The surface this binder covered was a patch of strands, loops and helix, studded with positively charged arginines. It belonged to a YlxR domain-containing protein from Mycobacteriales, and the binder was a 64-residue miniprotein. Every structure and effect described here came from comparing computer predictions, and none was measured.

The target read: MVHSDPSLHREKPPMRTCVGCRQCRPAAELVRLVADTGSRPPVVVIDHRKTMSGRGAWLHPDPECLGTAVQRKAFARAFRIGGLTVDSELLRREIESVATQRGRHKPATEEQVAEDMSTP

The starting binder read: ENKIIKFLKLVLDEKDTKEFINYLISKGVGFDESRENYRKILKLLDEKMGIDFGDEDVEEIESL

Structure prediction before any mutation:
């Protein structure tokens, strides 16, 4: 009984290719970018939960990979939406936020369950 | 022009299109215009280029 059945504990991680550097890595190490057609104009956003349907592009949360993908116009071609905005400065900030969260996985917040308001 | 080729030119730049076409040829993948082949090619495109597609893209290819 020391070893449990490993068939469910060692699942093969899903692999995706970064559109920037073209390296195949576990999807957990990448961000997924999708077009948010609900905004006006439509914009490229990070699909944080990796659950949004439609065309997606996978990318390391790394400014170099973002820059390569933007230079190559990978998002515009993949998504094919008229008027689509690829705001590389905004995406860079979002990617930096993802990188910071990865370094900080312990939420030290238990403090204000009392607050449902401020920002929904 | 073949619908698969048209689609690749829409979603990839010129360099990536040529590279992916060569990749398909090296894998022995044909360019049959069938839904089954479209799904096969879209899966390979996902794996190779980092762009994931769904059933709506199969419909788009069919309509080209």

In the starting model, the binder's loop from G50 to F53 lay along the target's R55, G56 and W58, while the binder's D16, D57 and E60 paired with surrounding arginines. Each round made changes to the best design so far, which I'll call the template.

We began with V11A+G50A, a variant thought to leave the binder far less able to bind. V11 had rested against the target's R80, and G50 had shared a backbone hydrogen bond with the target's W58. Afterward, the binder could not be placed reliably. Glycine allows backbone shapes that alanine resists, but trimming the valine might equally have mattered. Neither change was kept.

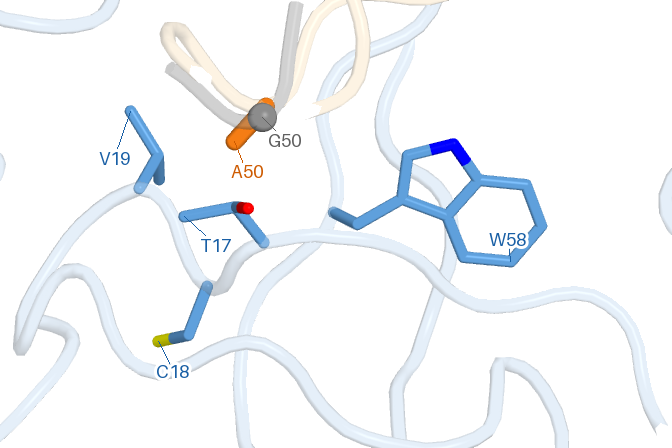
G50A near the target's T17, V19 and W58, with the old side chain gray, the new one orange and target residues blue. Throughout, dashed lines are the polar contacts of just the one model drawn; the text follows the consensus of the predictions, so the two can differ.

With F53E, in round two, predicted binding came out weaker than for the template. The phenylalanine had lain against the target's R55, and the glutamate version found no convincing position. An acid beside an arginine sounds attractive, but arginine also offers a flat face to a ring, and that packing was apparently worth more. F53 stayed.

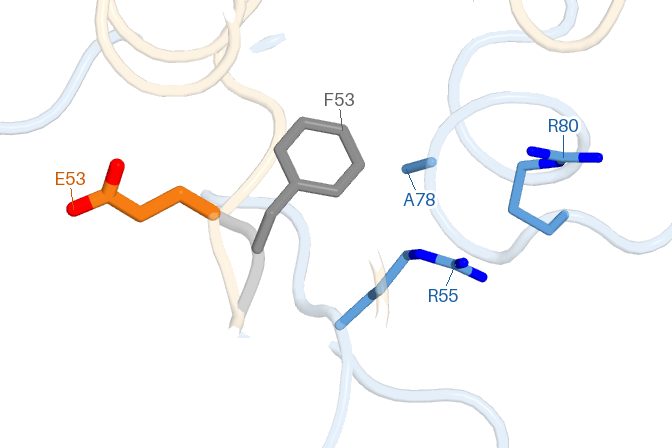
F53E beside the target's R55, A78 and R80.

Round three's K48N+D52V variant lost a great deal of predicted affinity. K48 had only grazed the target. D52, however, had made a salt bridge to the target's R32 and hydrogen bonds to its G56 backbone and W58. Valine has no charged or polar side chain to offer, a plausible reason why no dependable complex emerged, though the changes weren't separated. Both were dropped.

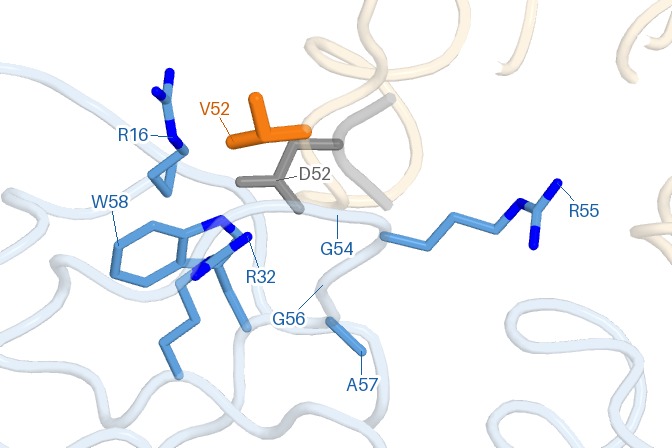
D52V laid onto the template's pose, near the target's R32, G56 and W58.

In round four, the binder with L12Y+E56D roughly matched the template in the prediction. L12 had brushed the target's R77, and Y12 made a backbone hydrogen bond to it. Shortening E56 removed a glancing contact with the target's G54 and R55, while the binder's D52 gained a salt bridge to the target's R16. The new bonds brought no clear benefit, so the template stood.

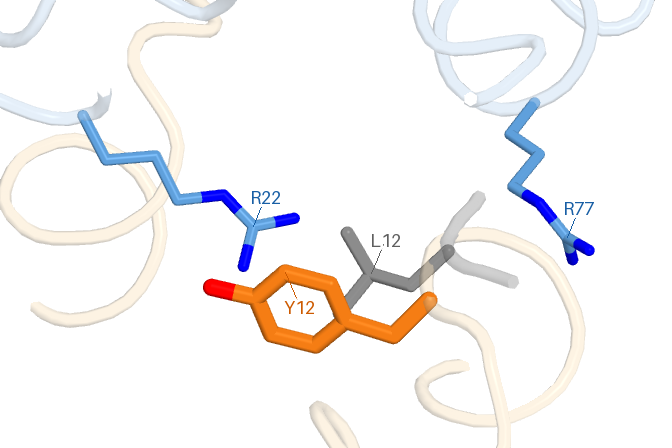
L12Y with the target's R22 and R77.

With E47H+D52R, in round five, the computed affinity fell sharply. E47 had made a backbone hydrogen bond to the target's T17, and D52 had paired with its R32. The variant's placement was uncertain, but removing two acids and adding an arginine opposite this positive surface probably invited repulsion. We left that pair behind.

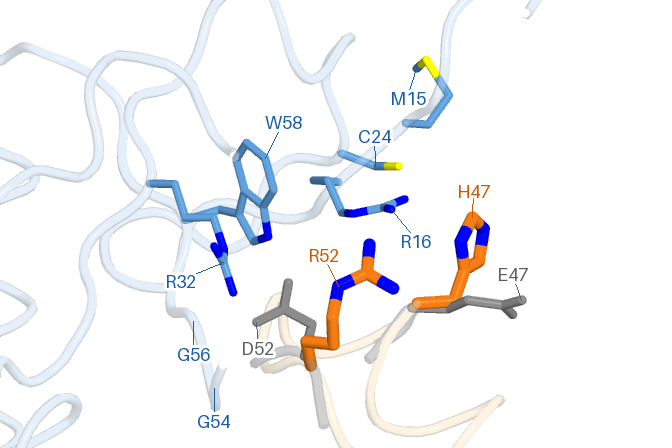
E47H+D52R among the target's R16, R32, G56 and W58.

Round six brought D16N+E56A, which, all told, was predicted to bind much more weakly. D16 had formed a salt bridge with the target's R22, whereas E56 had sat at the fringe of the interface. No trustworthy arrangement remained to inspect. Both changes removed negative charge, which may explain the loss, and neither went forward.

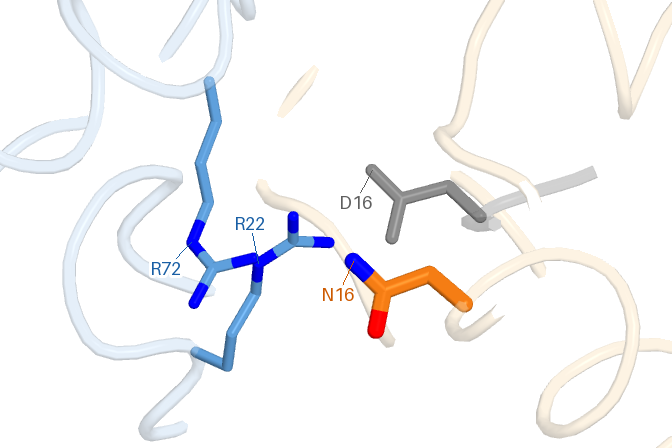
D16N near the target's R22 and R72.

Round seven's G54E variant was thought to leave the binder better able to bind. This loop glycine had made no lasting contact. The glutamate reached the target's own G54, settled against it and hydrogen-bonded to its backbone. That foothold apparently outweighed the loss of packing between the binder's D57 and the target's R55, and G54E entered the template.

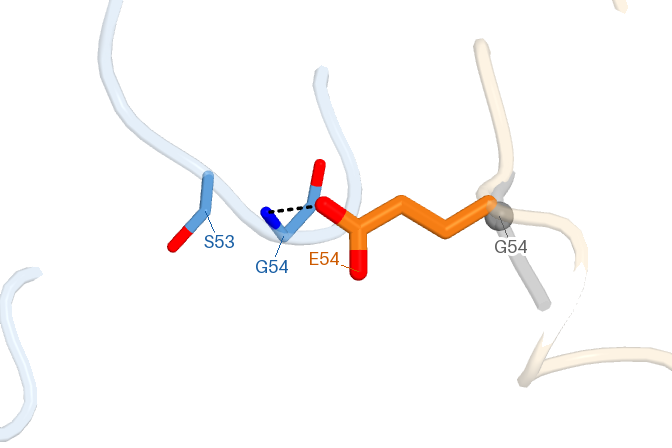
The binder's G54E beside the target's S53 and G54.

With D13G, in round eight, modelled binding came out far weaker than for the template. D13, in the loop after the first helix, had leaned on the target's R77, and without it the binder had no well-defined seat. Glycine removes both contact and charge, and it may also have loosened the loop. The change was discarded.

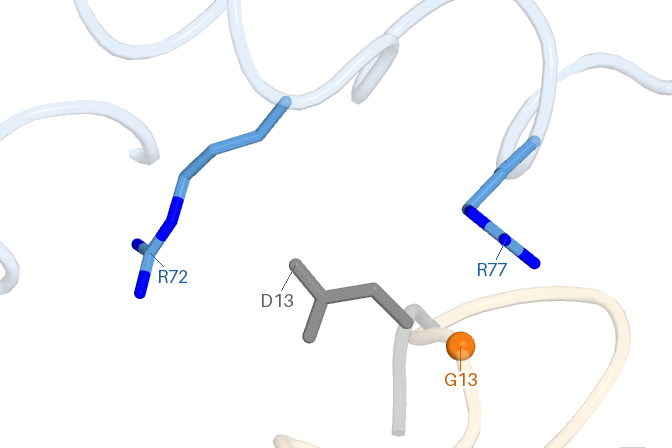
D13G laid onto the template's pose, near the target's R72 and R77.

In round nine, the D16L+E47K variant lost much of its expected affinity. The template's salt bridge to the target's R22 and backbone bond to its T17 gave way to an unreliable model. As in round six, an acid at position 16 had gone along with another acid, so poorer charge matching was a reasonable guess. The template was unchanged.

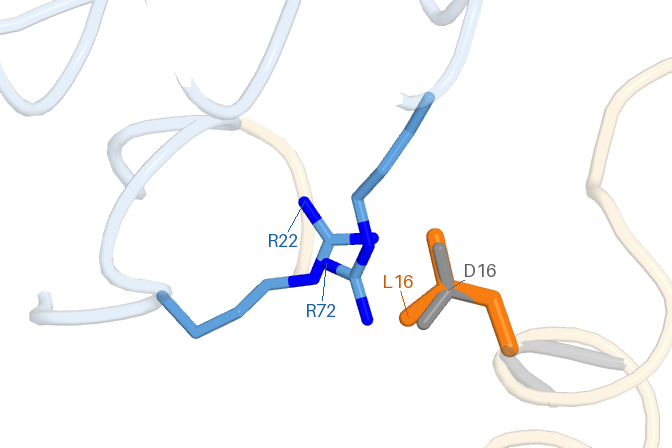
D16L laid onto the template's pose, beside the target's R22 and R72.

The binder with V11I+D16E, in round ten, was predicted to underperform the template. Both residues kept their partners, position 11 against the target's R80 and position 16 bridged to its R22. Elsewhere, the binder's D13 slipped off the target's R77, and its D57 regained packing with the target's R55. These small shifts didn't clearly explain the loss, and the pair was set aside.

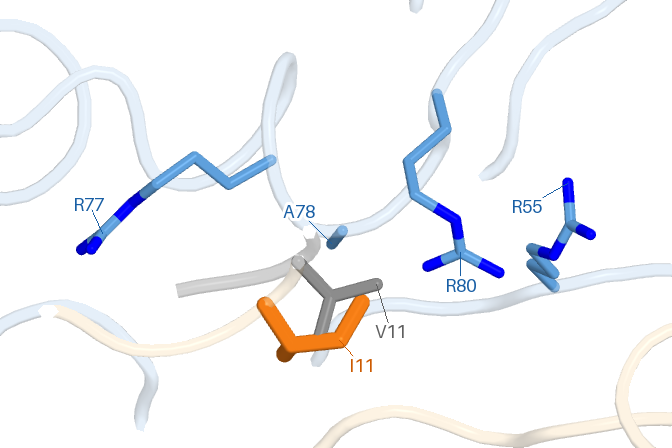
V11I among the target's R55, R77, A78 and R80.

With D13Y+I51F, in round eleven, the modelled affinity fell steeply. D13 had touched the target's R77, and I51 had nestled against its R55 and A78. The variant could not be positioned with confidence. Two bulky rings may have crowded the interface, or the missing charge may have counted. Neither change survived.

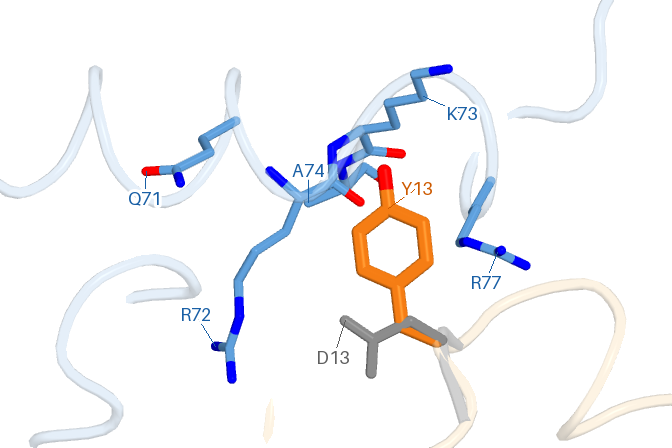
D13Y laid onto the template's pose, near the target's R72, K73 and R77.

Round twelve tried V11I+D13E, which on balance was predicted to bind more strongly. I11 rested on the target's R80, just as valine had. E13 kept the contact with the target's R77 and, being one carbon longer, also reached its R72, adding packing and a salt bridge. Meanwhile, the binder's D52 lost packing against the target's W58. The new bridge was a tempting explanation, but D13E was never tried alone. Both changes joined the template.

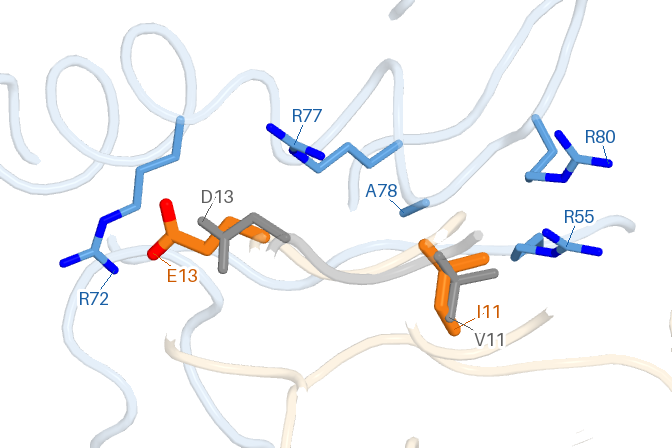
V11I+D13E with the target's R72, R77 and R80.

Round thirteen's E47D+D52E variant was thought to leave the binder far less able to bind. Position 47 kept its backbone bond to the target's T17, and E52 kept the aspartate's bonds while adding packing on the target's W58. Around the target's R80, the binder's F7 and D57 gained contacts as L10 lost one, and the binder's F53 came away from the target's R55. Nothing there clearly accounted for so large a drop. We kept the template.

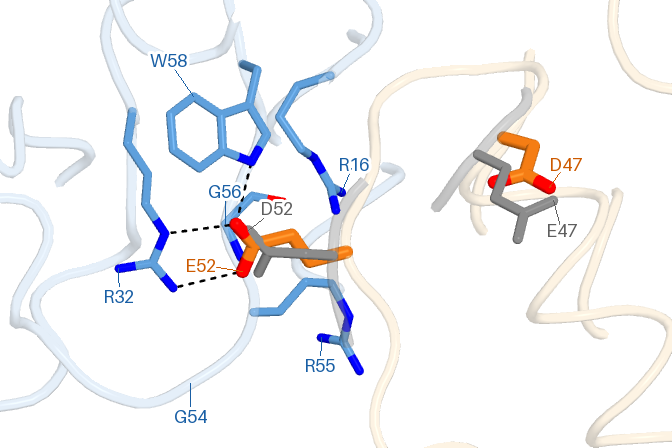
E47D+D52E near the target's R16, R32, R55 and W58.

With D46Y+D52H, in round fourteen, computed binding came out much weaker than for the template. D46 and D52 had formed salt bridges with the target's R16 and R32, respectively. Tyrosine and histidine would not normally supply that negative charge, which likely explains why no credible complex appeared. This pair was dropped.

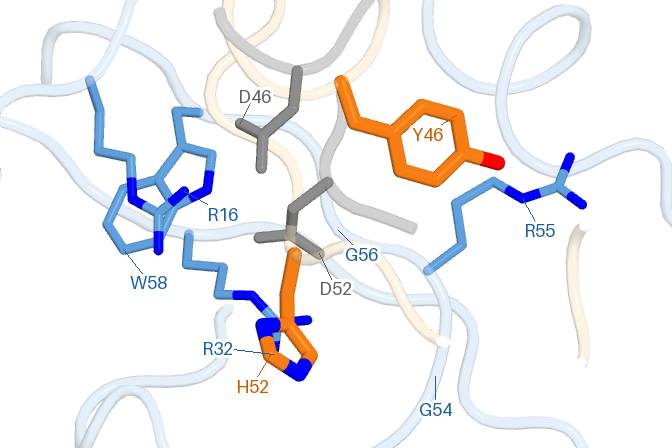
D46Y+D52H laid onto the template's pose, by the target's R16, R32 and W58.

In round fifteen, the D52E+E56K variant gained predicted affinity. E52 held on to the target's R32, G56 and W58, packed against that tryptophan and the target's R16, and added a salt bridge to R16. Binder position 56 had no steady contact before or after, and a close approach of like charges, the binder's K15 and the target's R72, disappeared. The longer acid may have helped, but it had also featured in round thirteen's loss, so the accompanying change evidently mattered. Both changes were carried forward.

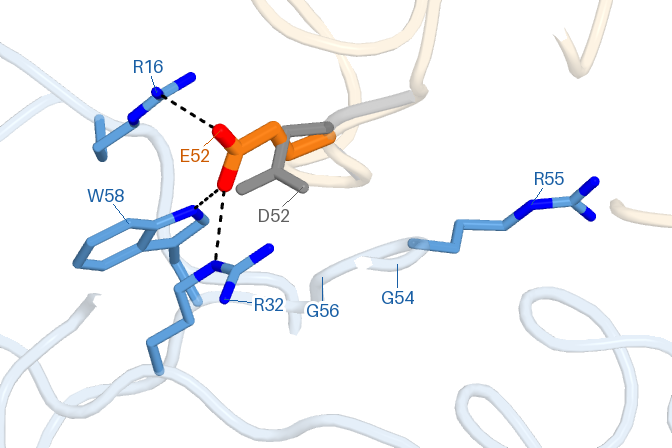
D52E among the target's R16, R32, G56 and W58.

The binder with E52D+E54G, in round sixteen, fell far short of the template in the prediction. Aspartate kept the bridge to the target's R32 but lost R16 and the packing on W58, while glycine gave up the hold on the target's G54. That fitted round seven, although the loss couldn't be divided between the two reversions. Neither was kept.

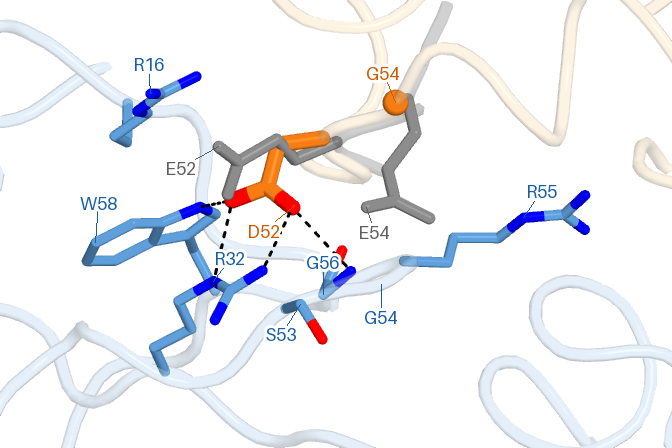
E52D+E54G near the target's R16, R32, G54 and W58.

So the best design was round fifteen's, carrying V11I+D13E+D52E+G54E+E56K. Its interface was modelled with confidence, and it was predicted to bind far better than the starting binder.

Its sequence read: ENKIIKFLKLILEEKDTKEFINYLISKGVGFDESRENYRKILKLLDEKMGIEFEDKDVEEIESL

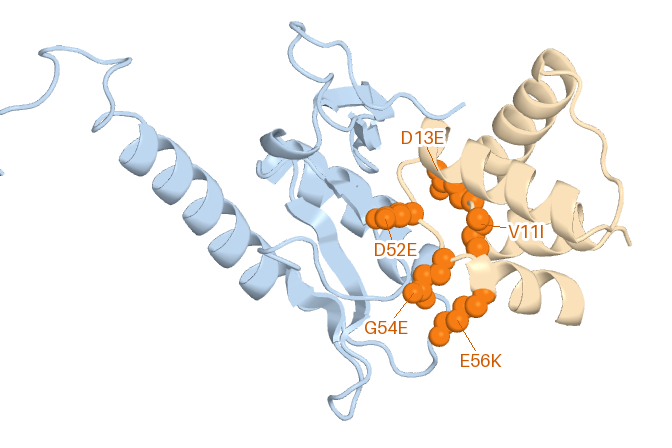
The whole final complex, with the target pale blue, the binder pale orange and side chains that differ from the start as orange spheres.

What, then, did this target want? The predictions favored acids placed within reach of its arginines. At the center was binder position 52, where the final glutamate bridged the target's R16 and R32 and hydrogen-bonded to its G56 and W58. Around it, the binder's E13 met the target's R72, D16 met R22, D46 met R16, D57 met R55, and E60 met both R55 and R80. They also favored glutamate over glycine at binder position 54, where it could grip the target's backbone.

Charge wasn't the whole story. The favored design kept glycine at 50 for a backbone pairing with the target's W58, isoleucine at 51 and a ring at 53 against the target's R55, and hydrophobic side chains at 10 and 11 against its R80. The predictions argued against trading that ring for an acid, and every variant that removed the acid at 13, 16 or 52 fared much worse, though usually alongside another change. Even swaps between aspartate and glutamate appeared in both gains and losses, so the length of each acid had to be judged together with the changes around it.